The target was an N-acetyltransferase from Listeria, with this sequence: MVSIQKLTKDNFHETAKLEVHPHQKTFVAENWYSIIEASFEETYHSLVIYADNMPVGYAMYGMDTDDGEFWLVRFMTGKEHQGKGYGGDALEQIIEIVKNLPEKPARLRLSYEPDNTVAEKFYAKYGFEKTGEIIDGEAVADLWFKR

The binder was a nanobody (VHH), which started as: EVQLVESGGGLVQPGGSLRLSCAASGFFFIIRNMSWVRQAPGKGLEWIGRINGSGNTFYNPSLKSLVTISRDNSKNTLYLQMNSLRAEDTATYYCARGRGPQQSGSEVGDLNYAYWGQGTTVTVSS

Predicted structure:
């Protein structure tokens, strides 16, 4: 069963060690870097993806102070844990977390390399739609929250 | 306030080399992708390349053999090394940063940046 927890002193080590496959490293930053980033940006939030009691992935979301929008900035599952449905279950739960924030954001934004067709198809399954924008070389997709 | 200041331009002979610098301030440099763009006199903007926070680089295929982008996160400084310069490389060179956080980077060039430096001019002439 997939669950989402905050990053803590008890789970950060195992979470930071999770890596994507080598060929995926150009698509996602290493977890230790994302964790450091979040430690200096109070609007960013690190999350750990669990399968039962085992960390299997990492996510980070937050409000970008440049535009005031909420972004899913990082989202990965460790290479040994991919292809098991953990990512989809985690994404649904993260979408609900962001939707229910006190700020009541109108949308959740994300970006990915334009040729990353796996990411494109994955996010589209969960309601993200490409905007046509290219920001810093990456395609942007939005999920607009209803009501 | 986000500030980007390029330096290191000047006159160089064909076949020569030059390293440009971009000093960044007003934002957390290490987490941002950074780009180089150039504009030759009377021409449009041309994307040179991008480097992400982890140091992975992505280049315009037509320039890939001529340039190297690097960063020194301890000095908040972006670099462009150019080699085997030709007269057609005469241009104003800009560093730039996009808006919004990006997860990685790509070889897809774009020119829609929120923050630009004022540029540094490189002239390649005998």
């Amino acid at each position: 069963m997939v669950s989402i927890q905050k990053l803590t002193k008890d789970n950060f080590h195992e979470t930071a060690k999770l890596e994507v496959h080598p060929h995926q490293k150009t698509f996602v930053a290493e977890n230790w870097y994302s964790i450091i980033e979040a430690s200096f940006e109070e609007t960013y939030h690190s999350l750990v993806i669990y399968a039962d009691n085992m960390p299997v992935g990492y996510a980070m979301y937050g409000m970008d102070t440049d535009d005031g929008e909420f972004w899913l900035v990082r989202f990965m599952t460790g290479k040994e844990h991919q292809g098991k449905g953990y990512g989809g279950d985690a994404l649904e739960q993260i979408i609900e977390i962001v939707k229910n924030l006190p700020e009541k954001p109108a949308r959740l934004r994300l970006s990915y390399e334009p040729d990353n067709t796996v990411a494109e198809k994955f996010y589209a399954k969960y309601g993200f739609e490409k905007t046509g924008e290219i920001i810093d070389g990456e395609a942007v997709a939005d999920l607009w929250f209803k009501r | 306030e986000v500030q980007l200041v390029e330096s290191g331009g000047g006159l160089v002979q064909p076949g020569g080399s030059l390293r440009l610098s971009c000093a960044a301030s007003g934002f957390f440099f290490i987490i941002r992708n950074m780009s180089w763009v150039r504009q030759a006199p009377g021409k449009g903007l041309e994307w040179i390349g991008r480097i992400n926070g982890s140091g992975n680089t992505f280049y315009n295929p037509s320039l890939k053999s001529l340039v190297t982008i690097s960063r020194d996160n301890s000095k908040n400084t972006l670099y462009l090394q150019m080699n085997s310069l030709r007269a057609e490389d005469t241009a104003t060179y800009y560093c730039a940063r996009g808006r919004g956080p990006q997860q990685s980077g790509s070889e897809v060039g774009d020119l829609n940046y929120a923050y630009w430096g004022q540029g540094t001019t490189v002239t390649v002439s005998s």

Numbering runs sequentially along each chain. The target's site combined a helical face bearing Y33, E37 and F40, a region around D64, D66 and W71, and an acidic loop from E133 to E138. All structures and outcomes here were computed, so the rankings reflect prediction rather than measurement.

Following I31F, predicted binding to the target was enhanced. In CDR1, isoleucine had rested against target E37 and made a backbone hydrogen bond to Y33. Phenylalanine lay against target Y33, E37 and F40, suggesting that its broad ring better covered this partly aromatic face. The mutant became the working design.

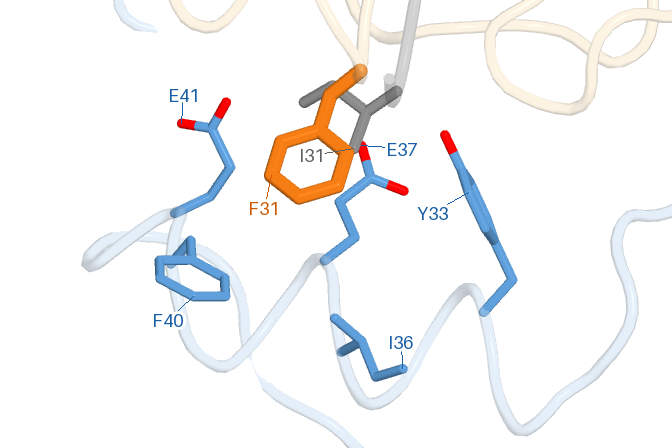
I31F is shown with target Y33, E37 and F40, with the old side chain gray, the new one orange and target residues blue. Each close-up shows one of several predicted models, with close polar atoms joined by dashes; only those that persist from model to model count as bonds in the text.

The S54Y variant was a stronger predicted binder than the working design. The small CDR2 serine had only grazed target Y33, whereas tyrosine packed against A29 and Y33 and hydrogen-bonded to R74. A ring with a polar tip probably reached surface that serine could not. The edit was kept.

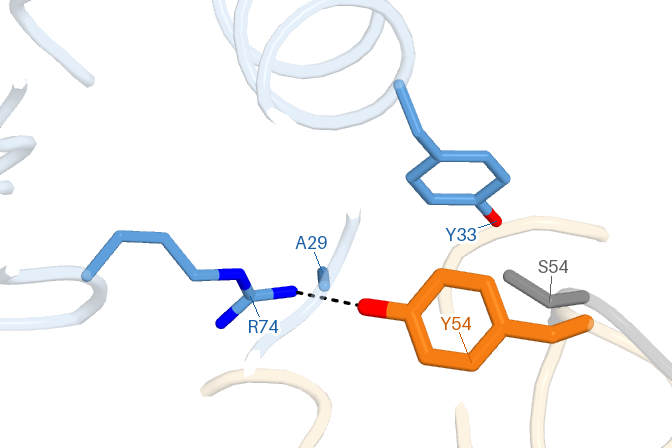
S54Y is shown with target A29, Y33 and R74.

Engineered into the working design, F28K+G105H tightened modelled binding. In CDR1, lysine replaced packing against target F40 with a hydrogen bond to its backbone. In CDR3, histidine kept the backbone bond to target E138 and added contact with T26, F27 and V28. Either edit could have supplied the gain, and both were carried forward.

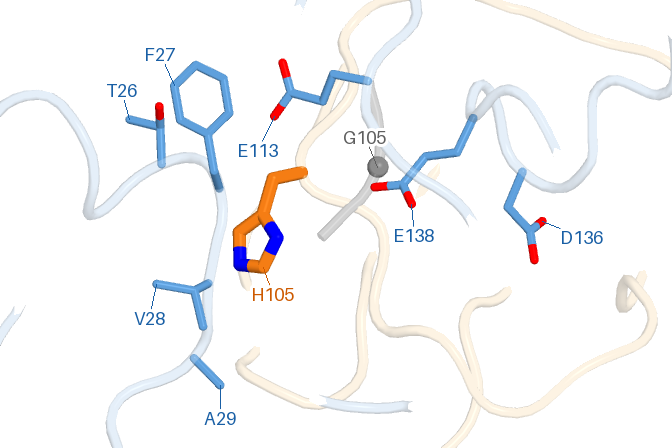
G105H is shown with target T26, F27, V28 and E138.

Following N33P, predicted binding was reduced. The CDR1 asparagine had packed against and hydrogen-bonded to target D136, which proline scarcely reached. Proline cannot donate a hydrogen bond and restricts the backbone, which may also explain why binder Y54 and H105 lost some packing. The edit was dropped.

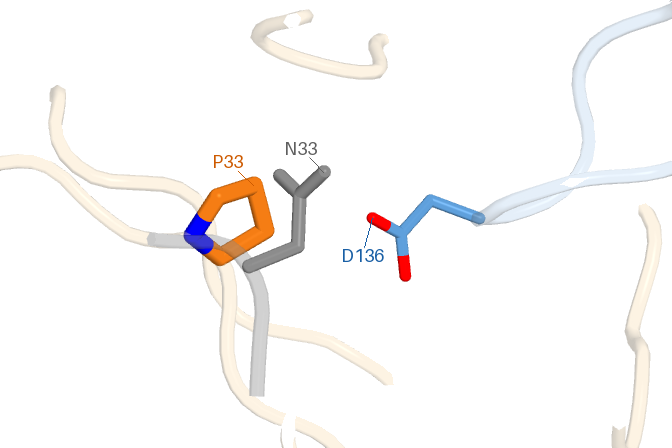
N33P is shown with target D136.

The N112S variant was predicted to be a far weaker binder than the working design. The CDR3 asparagine had hydrogen-bonded to the backbone of target I134. Serine may have been too short to do so, but the mutant could not be placed reliably on the target, leaving the cause uncertain. Asparagine was retained.

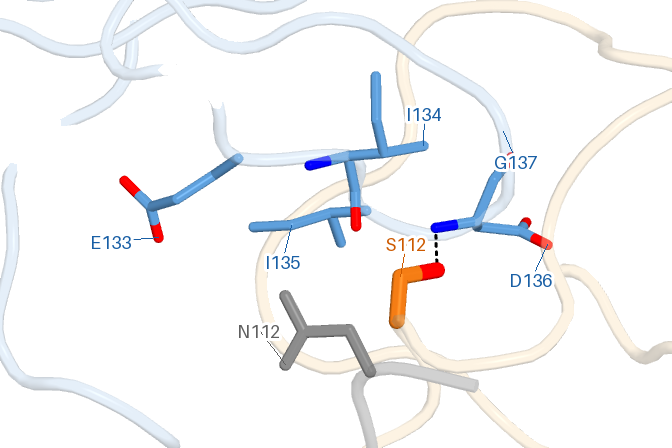
N112S is shown with the target loop from E133 to G137.

Introduced together, N33V+G100P+Y115R greatly loosened modelled binding. Binder N33 had hydrogen-bonded to target D136, while in CDR3 the G100 backbone had bonded to target D64 and binder Y115 had leaned on target D66. No dependable complex emerged, so the damage could not be traced to any one edit. None was kept.

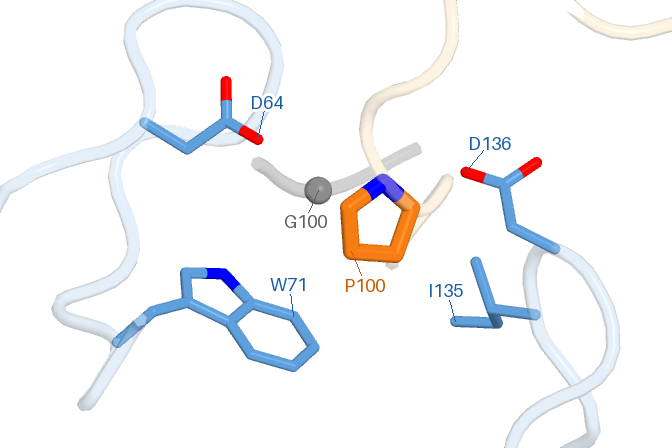
G100P is shown with target D64, W71, I135 and D136.

Following Q102F+H105G+Y113F, all in CDR3, predicted binding was enhanced. Glutamine had contacted target W71, V73 and the L72 backbone. Phenylalanine instead nestled among target W71, S111, I135, D136 and E138, where the tryptophan and isoleucine plausibly suited a nonpolar ring. Glycine gave up the histidine's packing but kept the backbone bond to target E138, and binder position 113 remained marginal to the interface. The backbones of binder R99 and G100 also gained bonds to target D136. Although the contributions could not be separated, the mutant became the working design.

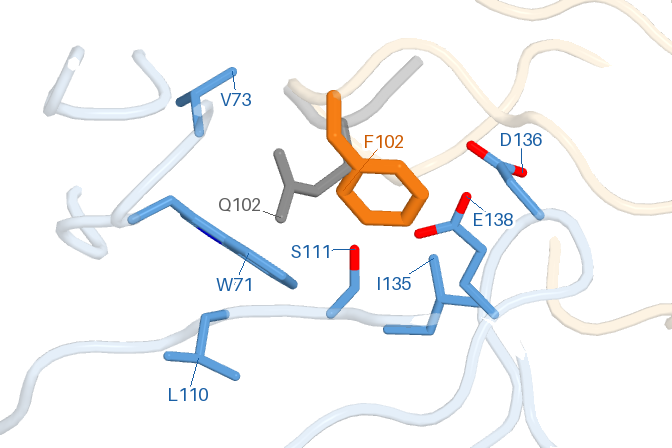
Q102F is shown with target W71, S111, I135, D136 and E138.

The K28P+G53T+R99K variant was a weaker predicted binder than the working design. Binder K28 had by now formed a salt bridge with target E41, and proline lost both this and the bond to the F40 backbone. In CDR2, threonine still hydrogen-bonded to target Y33, and in CDR3, lysine kept arginine's contacts with target I135 and D136. The lost charge pair was one plausible cause, though binder N33 and R50 also lost contacts with target D136. The edits were set aside.

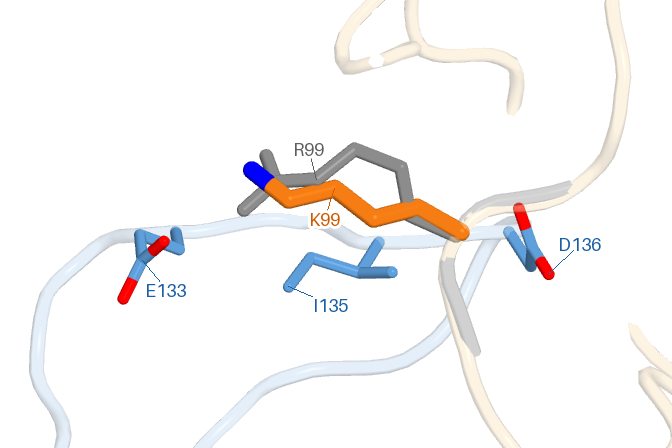
R99K is shown with target E133, I135 and D136.

Built into the working design, F31G+G98Y sharply loosened modelled binding. Glycine removed the ring that had covered target Y33, E37, F40 and E41, while tyrosine added bulk at a CDR3 position that had only brushed target D136. With no trustworthy arrangement of the complex, lost packing and crowding both remained possible explanations. Neither edit was kept.

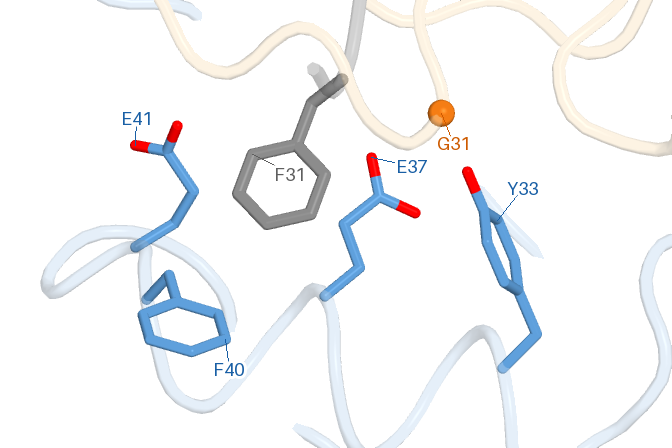
F31G is shown with target Y33, E37, F40 and E41.

Following K28A+G98Y+F102K, predicted binding was greatly reduced. Alanine lost the links to target F40 and E41, and the new lysine made only glancing contact where phenylalanine had been well packed. Tyrosine did settle against target I135 and D136, but this apparently failed to compensate. Despite its acidic neighbours, binder K102 formed no salt bridge. The working design stood.

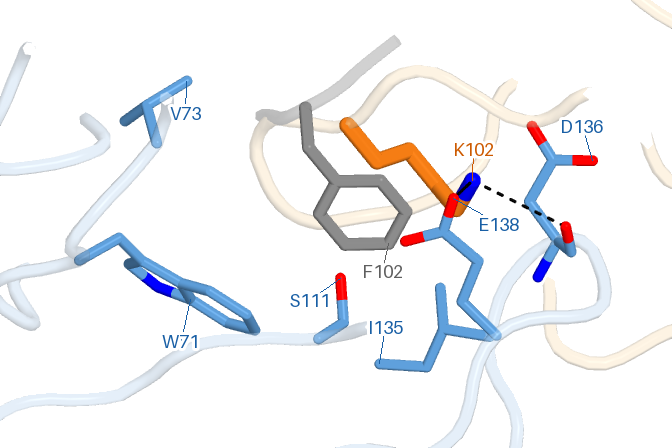
F102K is shown with target W71, S111, I135, D136 and E138.

The K28D+F113W variant was expected to bind far more weakly than the working design. Aspartate put a negative charge beside target E41, where lysine had made a salt bridge. Tryptophan, like phenylalanine before it, hardly met target D136. Repulsion was a reasonable inference, although the larger ring might also have disturbed CDR3, which lost some packing. Both edits were discarded.

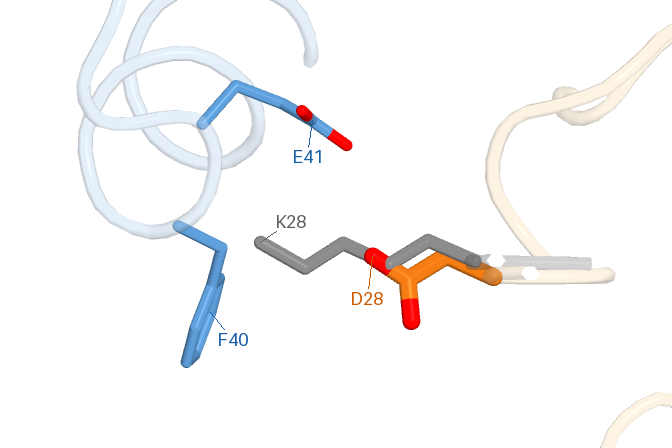
K28D is shown with target F40 and E41.

Engineered into the working design, R32Y+P101F+G105N loosened modelled binding by a wide margin. In CDR1, tyrosine forfeited arginine's salt bridges with target D64 and D66. In CDR3, proline had sat against target D64 and W71, whereas phenylalanine met E37, E41 and Y44, and asparagine lost glycine's backbone bond to target E138. These changes suggested both poorer charge pairing and a displaced loop, and the mutant was not carried forward.

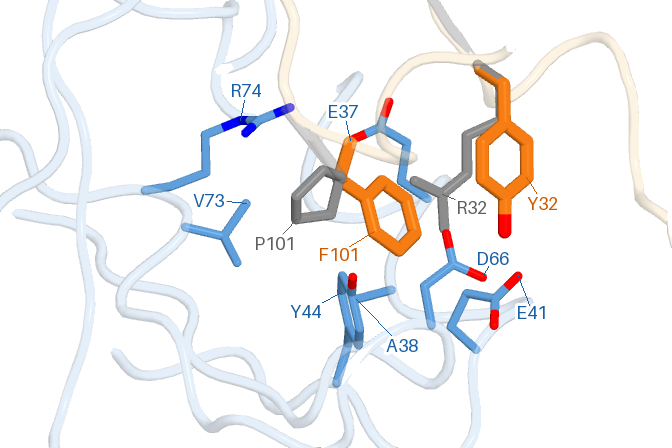
P101F and R32Y are shown with target E37, E41, Y44 and D66, with the old binder laid onto the new pose.

Following F31L, predicted binding was reduced. Leucine still touched target E37 and E41 but no longer packed against Y33 or F40. This single edit suggested that hydrophobicity alone was insufficient and that reaching the two aromatic residues mattered. Phenylalanine stayed.

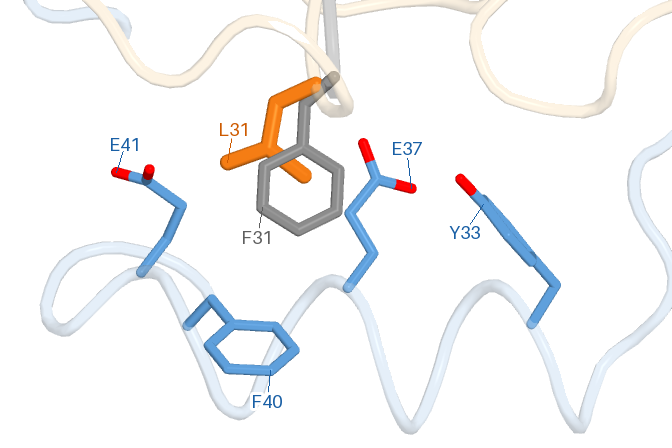
F31L is shown with target Y33, E37, F40 and E41.

The F31Y variant was a far weaker predicted binder than the working design. It added only a hydroxyl to the ring that had lain across the target's helical face, yet yielded no credible bound structure. The hydroxyl may have been crowded or costly to bury, but there were no reliable contacts to confirm this. The edit was rejected.

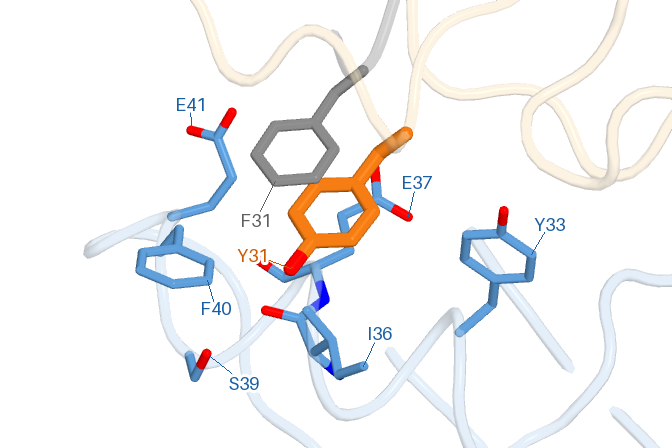
F31Y is shown with target Y33, I36, E37, F40 and E41.

Made together, R50N+S106H greatly loosened modelled binding. The CDR2 arginine had packed against target D136 and bonded to its backbone, while the shorter asparagine held no lasting contact. In CDR3, histidine touched target D136 and G137 but lacked serine's bond to the G137 backbone. Both edits probably weakened the hold on this loop, and neither was kept.

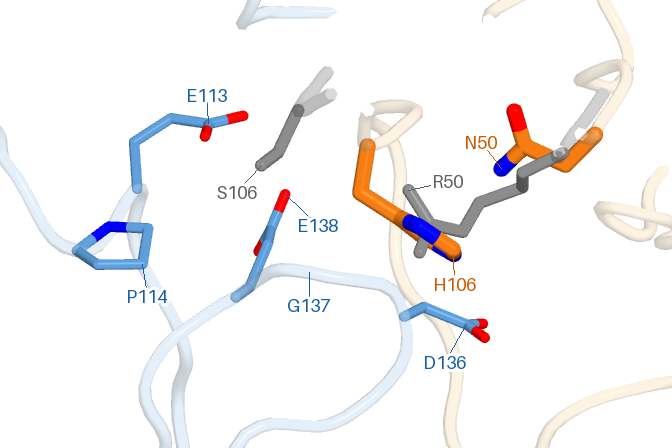
S106H and R50N are shown with target E113, D136, G137 and E138.

The best design of the series was therefore the one reached with Q102F+H105G+Y113F. It differed from the start by F28K+I31F+S54Y+Q102F+Y113F, had a confidently modelled interface, and was predicted to bind far better. Its sequence was: EVQLVESGGGLVQPGGSLRLSCAASGFKFIFRNMSWVRQAPGKGLEWIGRINGYGNTFYNPSLKSLVTISRDNSKNTLYLQMNSLRAEDTATYYCARGRGPFQSGSEVGDLNFAYWGQGTTVTVSS

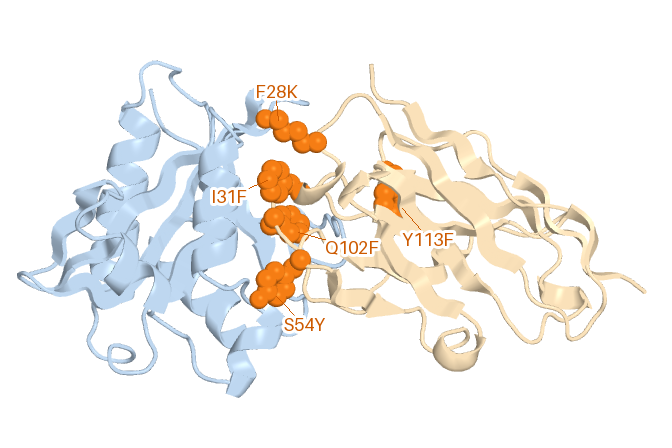
The whole final complex is shown with the target pale blue, the binder pale orange and side chains that differ from the start as orange spheres.

Overall, the predictions favored aromatic packing supported by well-placed positive charge. Against the target's helical face, the clearest evidence was for phenylalanine at binder position 31, over isoleucine, leucine or tyrosine, and for tyrosine over serine at 54. Combined edits gave less direct support to binder F102 beside target W71 and I135, binder K28 beside target E41, and binder R32 beside target D64 and D66.

Along the target loop around D136, the predictions favored keeping the hydrogen-bonding binder residues N33 and N112, probably with R50 and S106, and the compact CDR3 residues G98, G100 and P101. They argued against proline at binder position 33 and, more tentatively, against an acid at 28, lysine at 102, or extra bulk that came at the cost of hydrogen bonds to the target's backbone.